# Editing a nanobody against a bacterial cyclophilin-like protein

The target is a cyclophilin-like domain-containing protein from Vibrionaceae, and the sequence here may be just one domain of it. The site spans several strands and their neighbouring loops, mixing aromatic side chains with acidic ones.

Target sequence: MQIQFVFDDRTISATLNDTPSARDFVGQLPLILDLEDYAHIEKIAYLPNKLTQEGAPAGTSAKIGDISYYAPWGNLVVFYKEFGYAGGLIKLGEIESGIERFNSHRSMKVTIERVP

Starting nanobody: QVQLVESGGGLVQAGGSLRLSCAASGSTFSLYGVGWYRQAPGKQRELVAVITIYGITVYADSVEGRSTISSDNAKNTVYLQLSSLKPEDTAVYYCNADDLSDRDTGRLKKYWGQGTQVTVSS

Backbone model:
């Protein structure tokens, strides 16, 4: 399933997993979010509704370009740096190209929507 | 509201060690997302170490192997142990907390301390 992050200067495509959590996330789109920088490794934003955890593993590791959900806080995550395993982290998909657009220490406004 | 107070800085000889403390005060406060940054004169503030909201520590390359970040939840305090100190480590060290638990706004709240000076003499 294809989605896009629409910024004021460009659009960045991503591919989502075929999982219950990812389908639940798509069901909330379109979203306008302010992505906040966290710890100089990722961008995060609170989702308006929590995602299902059905069939999700207990956690996963973070790779550059991963789009994930952190279940304990209910937030979307886009990683622009990698780190190890974290419990409660559920991978939803990944950025196809252009991850460098997220590598800023400032907040950024984005529209997230399905690609027909 | 949350306040962060750093302590433990000072003058130390090269090769020495210091333990910095960051005490959090206010109502309930999670120590997730608490970390240390530093700023040397004429340079931008840079990450030193952080305990992420995931409970995993991240270290800057410049201090990896020479630093340890830890927490004491009972005291609402995060510690940074620095060892094998070099003159290049001279900077003001700032405690920072990034907190997404503010449900009223749903936005990341950023809290900074006033900083503690670390000076490493050669």
């Amino acid at each position: 399933m294809q989605i896009q992050f629409v910024f004021d200067d460009r659009t960045i495509s991503a591919t989502l997993n075929d999982t219950p959590s990812a389908r639940d996330f798509v069901g909330q789109l379109p979203l306008i979010l302010d992505l906040e920088d966290y710890a100089h490794i990722e961008k995060i934003a609170y989702l308006p509704n929590k995602l299902t955890q059905e069939g999700a593993p207990a956690g996963t590791s973070a790779k550059i370009g991963d789009i994930s959900y952190y279940a304990p806080w209910g937030n979307l995550v886009v990683f622009y740096k990698e780190f190890g395993y974290a419990g409660g982290l559920i991978k939803l998909g990944e950025i196809e190209s252009g991850i460098e657009r997220f590598n800023s220490h400032r907040s950024m406004k984005v529209t997230i929507e399905r690609v027909p | 509201q949350v306040q962060l107070v750093e302590s433990g800085g000072g003058l130390v000889q090269a090769g020495g060690s210091l333990r910095l403390s960051c005490a959090a005060s206010g109502s309930t406060f999670s120590l997730y997302g608490v970390g240390w940054y530093r700023q040397a004169p004429g340079k931008q503030r840079e990450l030193v170490a952080v305990i992420t909201i995931y409970g995993i520590t991240v270290y800057a390359d410049s201090v990896e192997g020479r630093s340890t970040i830890s927490s004491d939840n009972a005291k609402n305090t995060v510690y940074l142990q620095l060892s094998s100190l070099k003159p290049e480590d001279t900077a003001v060290y700032y405690c920072n907390a990034d907190d997404l638990s503010d449900r009223d706004t749903g936005r990341l709240k950023k809290y900074w301390g006033q900083g503690t000076q670390v000076t490493v003499s050669s």

Numbering runs sequentially along each chain, without an antibody scheme. Every structure and outcome here is a computer prediction, with nothing measured in a lab. Each trial edits the current lead, initially the starting nanobody, and is compared with it.

## Trial 1: I56M/L100P

Problem: What happens with I56M in CDR2 and L100P in CDR3?

Solution: Predicted binding is unchanged, and neither edit is kept. Met56 stays against the target's Phe83, trading Ala86 for Gly84, while Pro100 meets target Trp73 as leucine does. The main hydrophobic contacts survive.

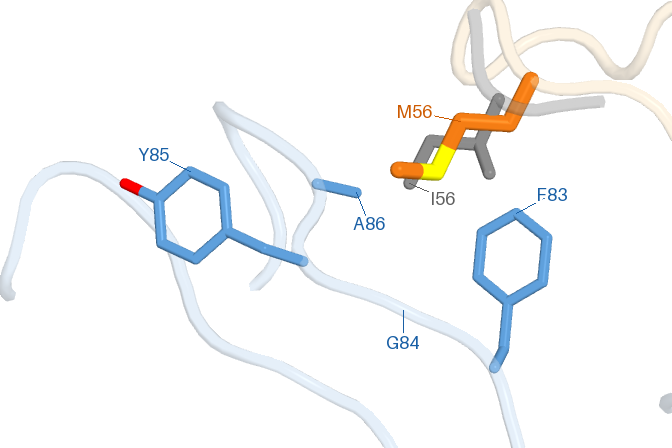
I56M beside Phe83, Gly84 and Ala86, with the old side chain gray, the new one orange and target residues blue. The close-ups each come from a single predicted structure, whose polar contacts are dashed; the discussion ignores those that don't recur across predictions.

## Trial 2: T52Y

Problem: How does T52Y, a larger side chain in CDR2, fare?

Solution: It is predicted to be deleterious. Thr52 only grazes the target's Tyr38, and with tyrosine the complex cannot be modelled reliably. The ring may be too big for the space.

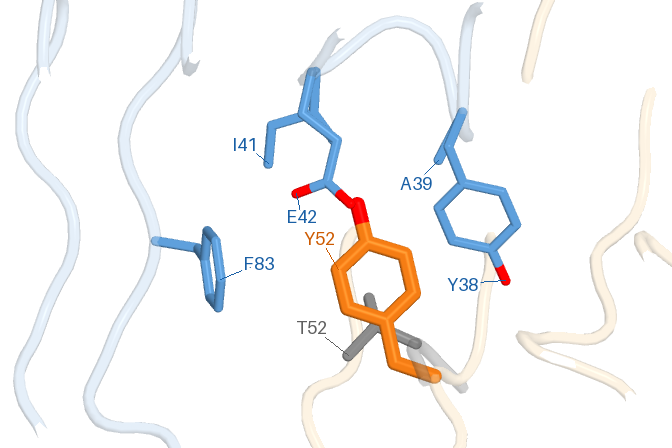
T52Y with target Tyr38, Ala39 and Glu42.

## Trial 3: L108I

Problem: Does L108I, swapping isomers in CDR3, matter?

Solution: Predicted binding is improved, making this the current lead. Leu108 rests against the target's Glu36, whereas isoleucine also reaches Tyr38 and Ile44. Branching closer to the backbone seems to suit this patch. Elsewhere, the binder's Val58 gains contact with target Phe83, and its Leu100 with Tyr38.

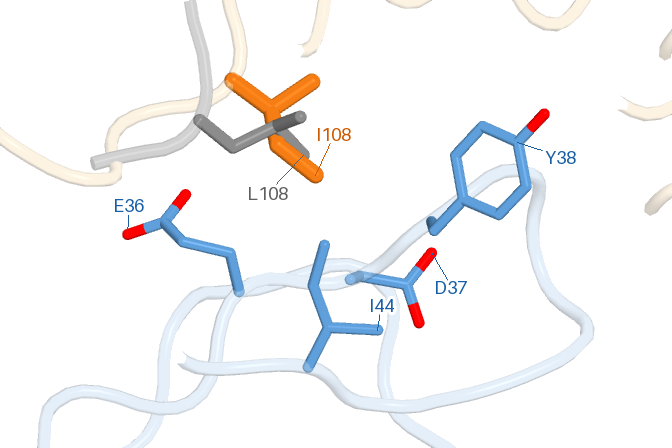
L108I among target Glu36, Tyr38 and Ile44.

## Trial 4: I53P

Problem: What does I53P do in CDR2?

Solution: The variant is predicted to bind far worse. Ile53 nestles among the target's Tyr38, Tyr70 and Trp73 and hydrogen-bonds to Tyr38 through its backbone. Proline lacks a backbone NH and restricts loop shape, so it could disrupt this arrangement, though no dependable model emerges to show how.

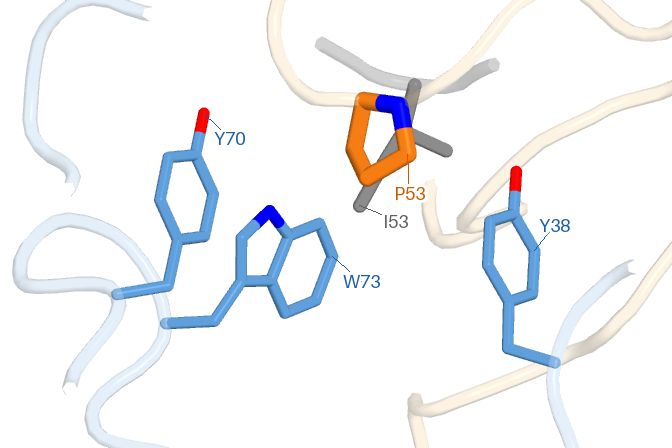
I53P with target Tyr38, Tyr70 and Trp73.

## Trial 5: S101V

Problem: What comes of S101V in CDR3?

Solution: Predicted binding is reduced. Ser101 just brushes the target's Trp73, and the valine variant finds no trustworthy placement. So light a contact does not explain the loss.

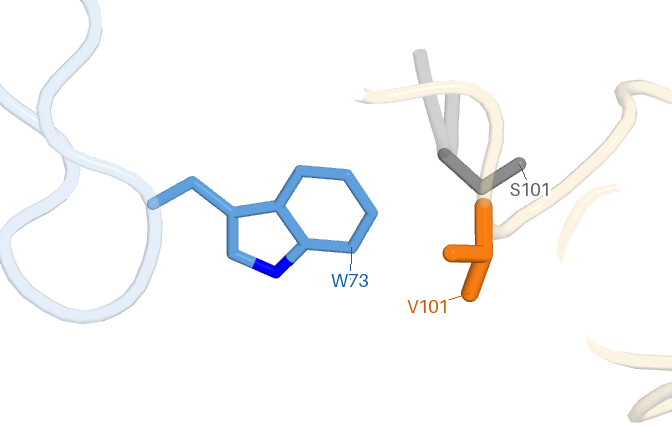
S101V near target Trp73, with the variant laid onto the earlier design's pose.

## Trial 6: V58F

Problem: How does V58F affect the CDR2 side of the interface?

Solution: The edit is predicted to be deleterious. Val58 fits against the target's Ile41 and Phe83, while phenylalanine leaves the binding position uncertain. Both residues are hydrophobic, so size is the likelier difficulty.

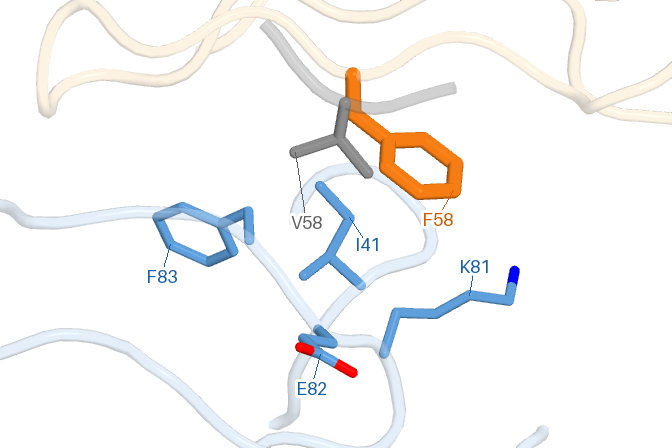
V58F beside target Ile41 and Phe83.

## Trial 7: L100Y

Problem: What follows from L100Y in CDR3?

Solution: The design is predicted to bind better and becomes the current lead. Leu100 touches the target's Tyr38 and Trp73, with a backbone hydrogen bond to Tyr46. Tyrosine keeps that bond and Trp73, leaves Tyr38, and spreads across Ile44, Tyr46 and Asn75. Its hydroxyl also bonds to the Tyr46 backbone, so it appears to serve both the hydrophobic and polar parts of this surface.

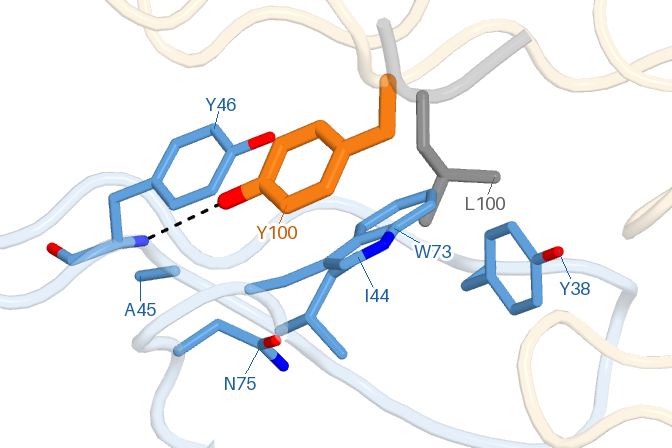
L100Y among target Ile44, Tyr46, Trp73 and Asn75.

## Trial 8: K110R

Problem: Does K110R, exchanging positive residues in CDR3, make a difference?

Solution: It is predicted to be neutral, so lysine stays. Either side chain hydrogen-bonds to the backbone of target Asp37. The binder's Tyr32 gains contacts with target Tyr38 and Ile44, while its Tyr37 loses target Ala39.

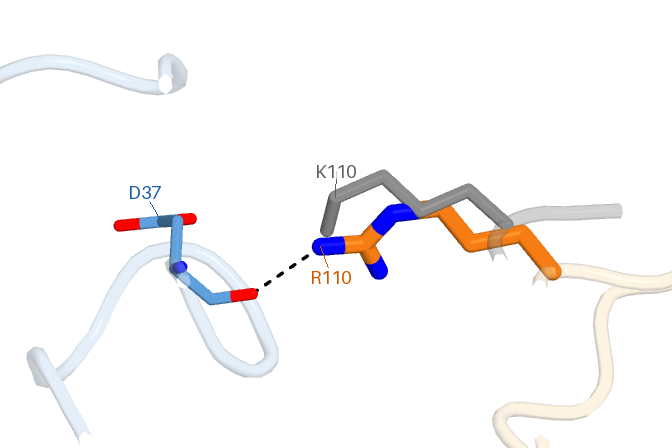
K110R next to target Asp37.

## Trial 9: F29G/I53V

Problem: What is the effect of F29G in CDR1 with I53V in CDR2?

Solution: Predicted binding is improved, and both edits enter the current lead. Neither phenylalanine nor glycine at 29 touches the target consistently. Val53 retains isoleucine's contacts with target Tyr38, Tyr70 and Trp73, including the backbone bond.

The binder's Tyr32 gains target Tyr38 and Ile44, but it also does so in the neutral trial 8. The contacts leave the gain unexplained, and neither edit can take the credit alone.

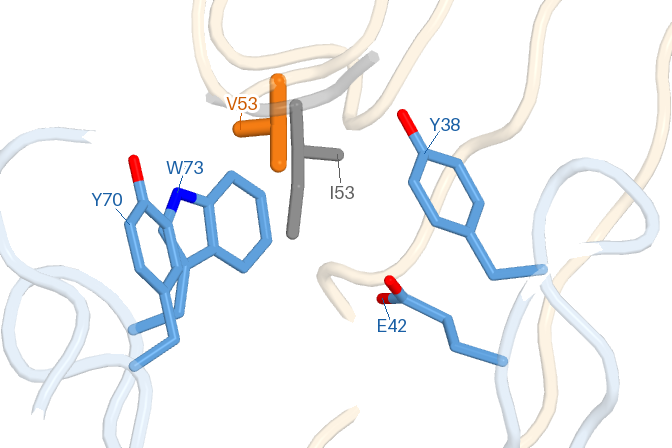
I53V with target Tyr38, Tyr70 and Trp73.

## Trial 10: I56A/D104Y

Problem: How do I56A in CDR2 and D104Y in CDR3 work together?

Solution: Predicted binding is greatly reduced. Ala56 still meets the target's Phe83, and position 104 has no lasting target contact before or after. Other links give way: the binder's Tyr32 loses its backbone bond to target Tyr38, and its Arg107 loses the salt bridge to Glu36.

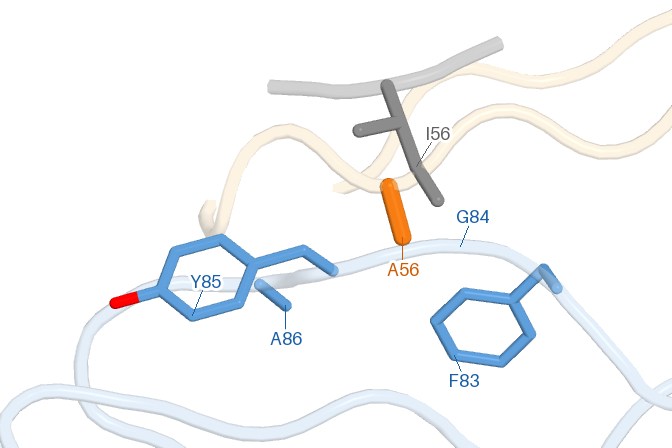
I56A beside target Phe83 and Ala86.

## Trial 11: I56A

Problem: What does I56A do alone?

Solution: It is predicted to bind worse, though less severely than the pair, suggesting that D104Y adds to the cost. Alanine still touches target Phe83 but offers less surface than isoleucine. The loop may settle differently, since the binder's nearby Tyr54 no longer lies against target Glu42.

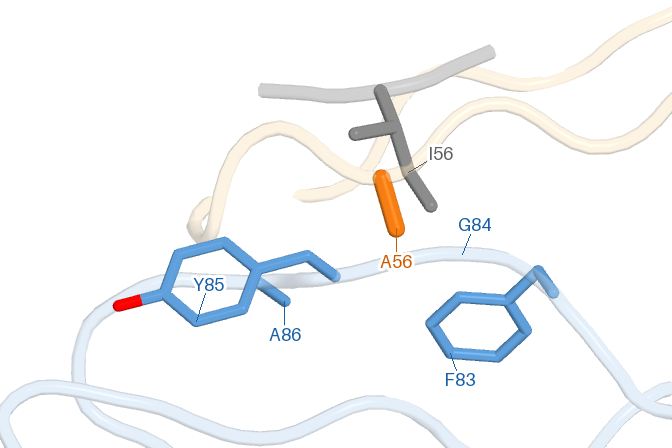
I56A with target Phe83, Gly84 and Tyr85.

## Trial 12: I56N

Problem: How does the polar edit I56N compare?

Solution: Predicted binding is reduced. Asn56 keeps the contact with target Phe83 and adds hydrogen bonds to the backbone of Gly84 and Tyr85. These may not repay the cost of stripping water from an amide beside an aromatic ring.

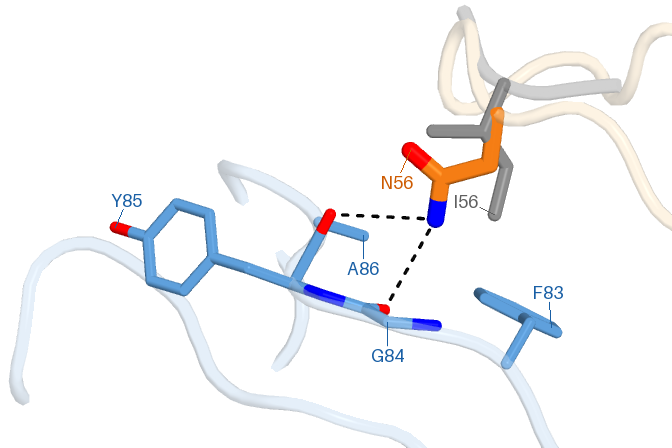
I56N near target Phe83, Gly84 and Tyr85.

## Trial 13: Y100F/R103E/K110H

Problem: What happens to CDR3 with Y100F/R103E/K110H?

Solution: The combination is predicted to be deleterious. Phe100 loses the hydroxyl's bond to the target's Tyr46 backbone. Glu103 still touches Tyr46 but lacks arginine's bond to the backbone of target Trp73. Position 110 has no persistent contact here as lysine or histidine. This trial cannot divide the blame.

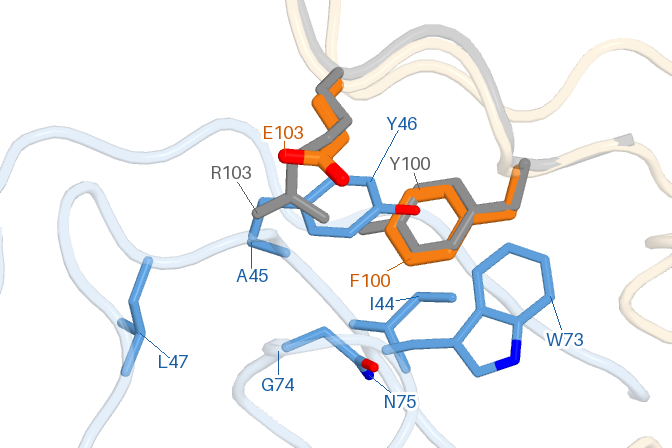
Y100F and R103E around target Tyr46, Trp73 and Asn75.

## Trial 14: Y100F

Problem: What is the effect of Y100F by itself?

Solution: This variant is predicted to bind worse. Phenylalanine preserves the ring's contacts and the backbone hydrogen bond, and even adds target Ala45. The missing hydroxyl bond to target Tyr46 is therefore the likely cause.

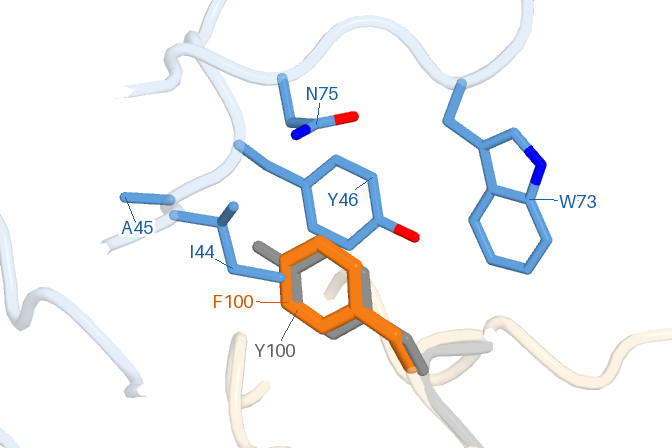
Y100F among target Ile44, Ala45, Tyr46 and Trp73.

## Trial 15: Y100R

Problem: How does Y100R, a charged replacement, fare?

Solution: Predicted binding is sharply reduced. Arg100 keeps target Trp73 and bonds to the Pro72 backbone, but gives up Ile44, Tyr46 and Asn75. It also lies near the target's Lys50, where like charges may repel. The binder's Tyr32 loses its links to target Tyr38, Ile44 and Asn75.

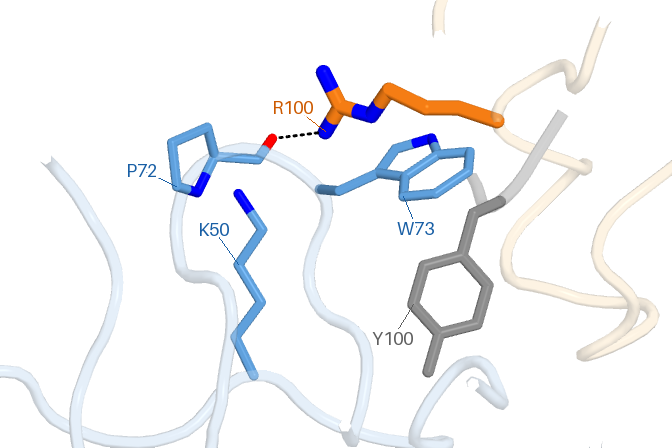
Y100R near target Lys50, Pro72 and Trp73, with the old binder laid onto the new pose.

## Trial 16: I56V/Y100R/I108L

Problem: What results from I56V/Y100R/I108L, spanning CDR2 and CDR3?

Solution: The set is predicted to be strongly deleterious. Val56 keeps target Phe83, while Leu108 trades Tyr38 for Ile44 and loses a backbone bond to Glu36. Arg100 touches target Tyr46 and Trp73 without tyrosine's hydrogen bonds. Y100R alone causes a large predicted loss, so the other edits' roles are unclear.

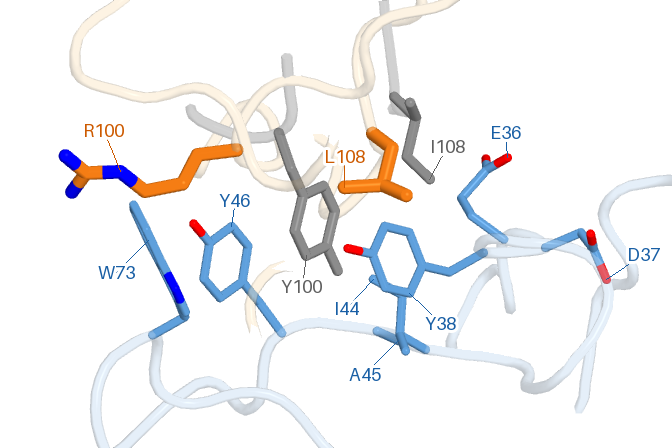
Y100R and I108L with target Glu36, Ile44, Tyr46 and Trp73.

## Trial 17: G33L

Problem: What does adding a side chain to CDR1 with G33L do?

Solution: Predicted binding is unchanged, and glycine stays. Gly33 skims the target's Tyr38, whereas leucine lies against Tyr38 and Ala39. Meanwhile the binder's Ile108 loses Tyr38 and its backbone bond to Glu36, which may cancel the gain.

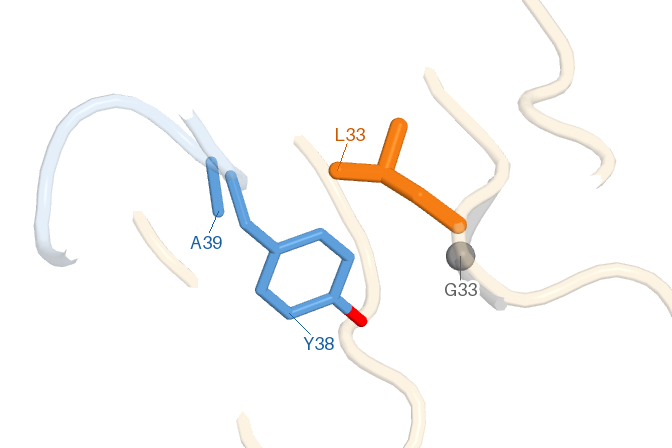
G33L beside target Tyr38 and Ala39.

## Trial 18: I56A/T57P/K110R

Problem: How do I56A and T57P in CDR2 combine with K110R in CDR3?

Solution: Together they are predicted to be beneficial, and all are kept. Ala56 holds on to target Phe83, which Pro57 lightly touches where threonine has no regular contact. Arg110 bonds to the backbone of target Asp37, a link that lysine no longer holds steadily.

Alone, I56A is predicted to be deleterious, and K110R neutral on an earlier lead. Proline might stiffen the loop in a shape that suits alanine, but T57P is never tested separately.

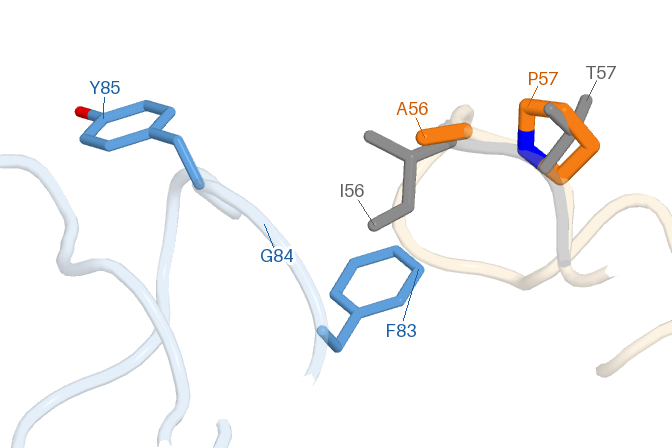
I56A and T57P beside target Phe83, Gly84 and Tyr85.

## What this target wants

The best design carries F29G/I53V/I56A/T57P/L100Y/I108 in place of Leu108, together with K110R. It is predicted to bind far better than the starting nanobody, with a confidently modelled interface.

Final nanobody: QVQLVESGGGLVQAGGSLRLSCAASGSTGSLYGVGWYRQAPGKQRELVAVITVYGAPVYADSVEGRSTISSDNAKNTVYLQLSSLKPEDTAVYYCNADDYSDRDTGRIKRYWGQGTQVTVSS

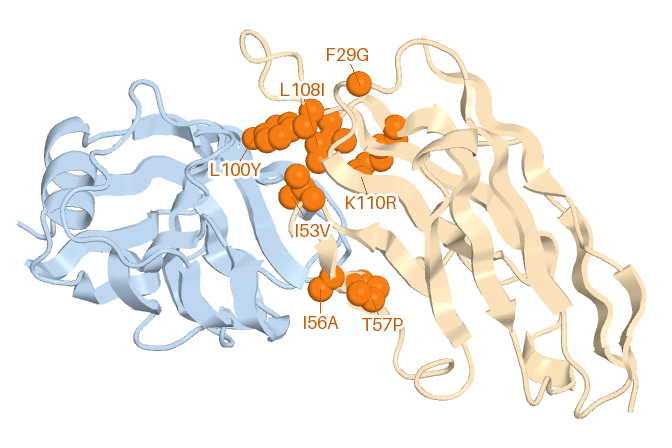
The final complex, with the target pale blue, the binder pale orange and side chains that differ from the start as orange spheres.

The predictions favor close hydrophobic contact with the target's Tyr38, Tyr70 and Trp73, supplied by the binder's Tyr32 and a branched residue at 53 that keeps its backbone hydrogen bond. At binder position 100 they favor tyrosine, for both its ring and its hydroxyl bond to the target's Tyr46 backbone.

Around target Phe83, the favored design uses Tyr54, which also bonds to Glu42, and a compact Val58. Position 56 depends on context: isoleucine beats alanine or asparagine as single edits, yet alanine works alongside Pro57 and Arg110. Along the target's acidic stretch, Arg107 pairs with Asp34 and Glu36, Ile108 rests against Glu36, and Arg110 reaches the Asp37 backbone.

The predictions argue against bulky rings at binder positions 52 and 58, proline at 53, valine at 101, phenylalanine or arginine at 100, and probably tyrosine at 104.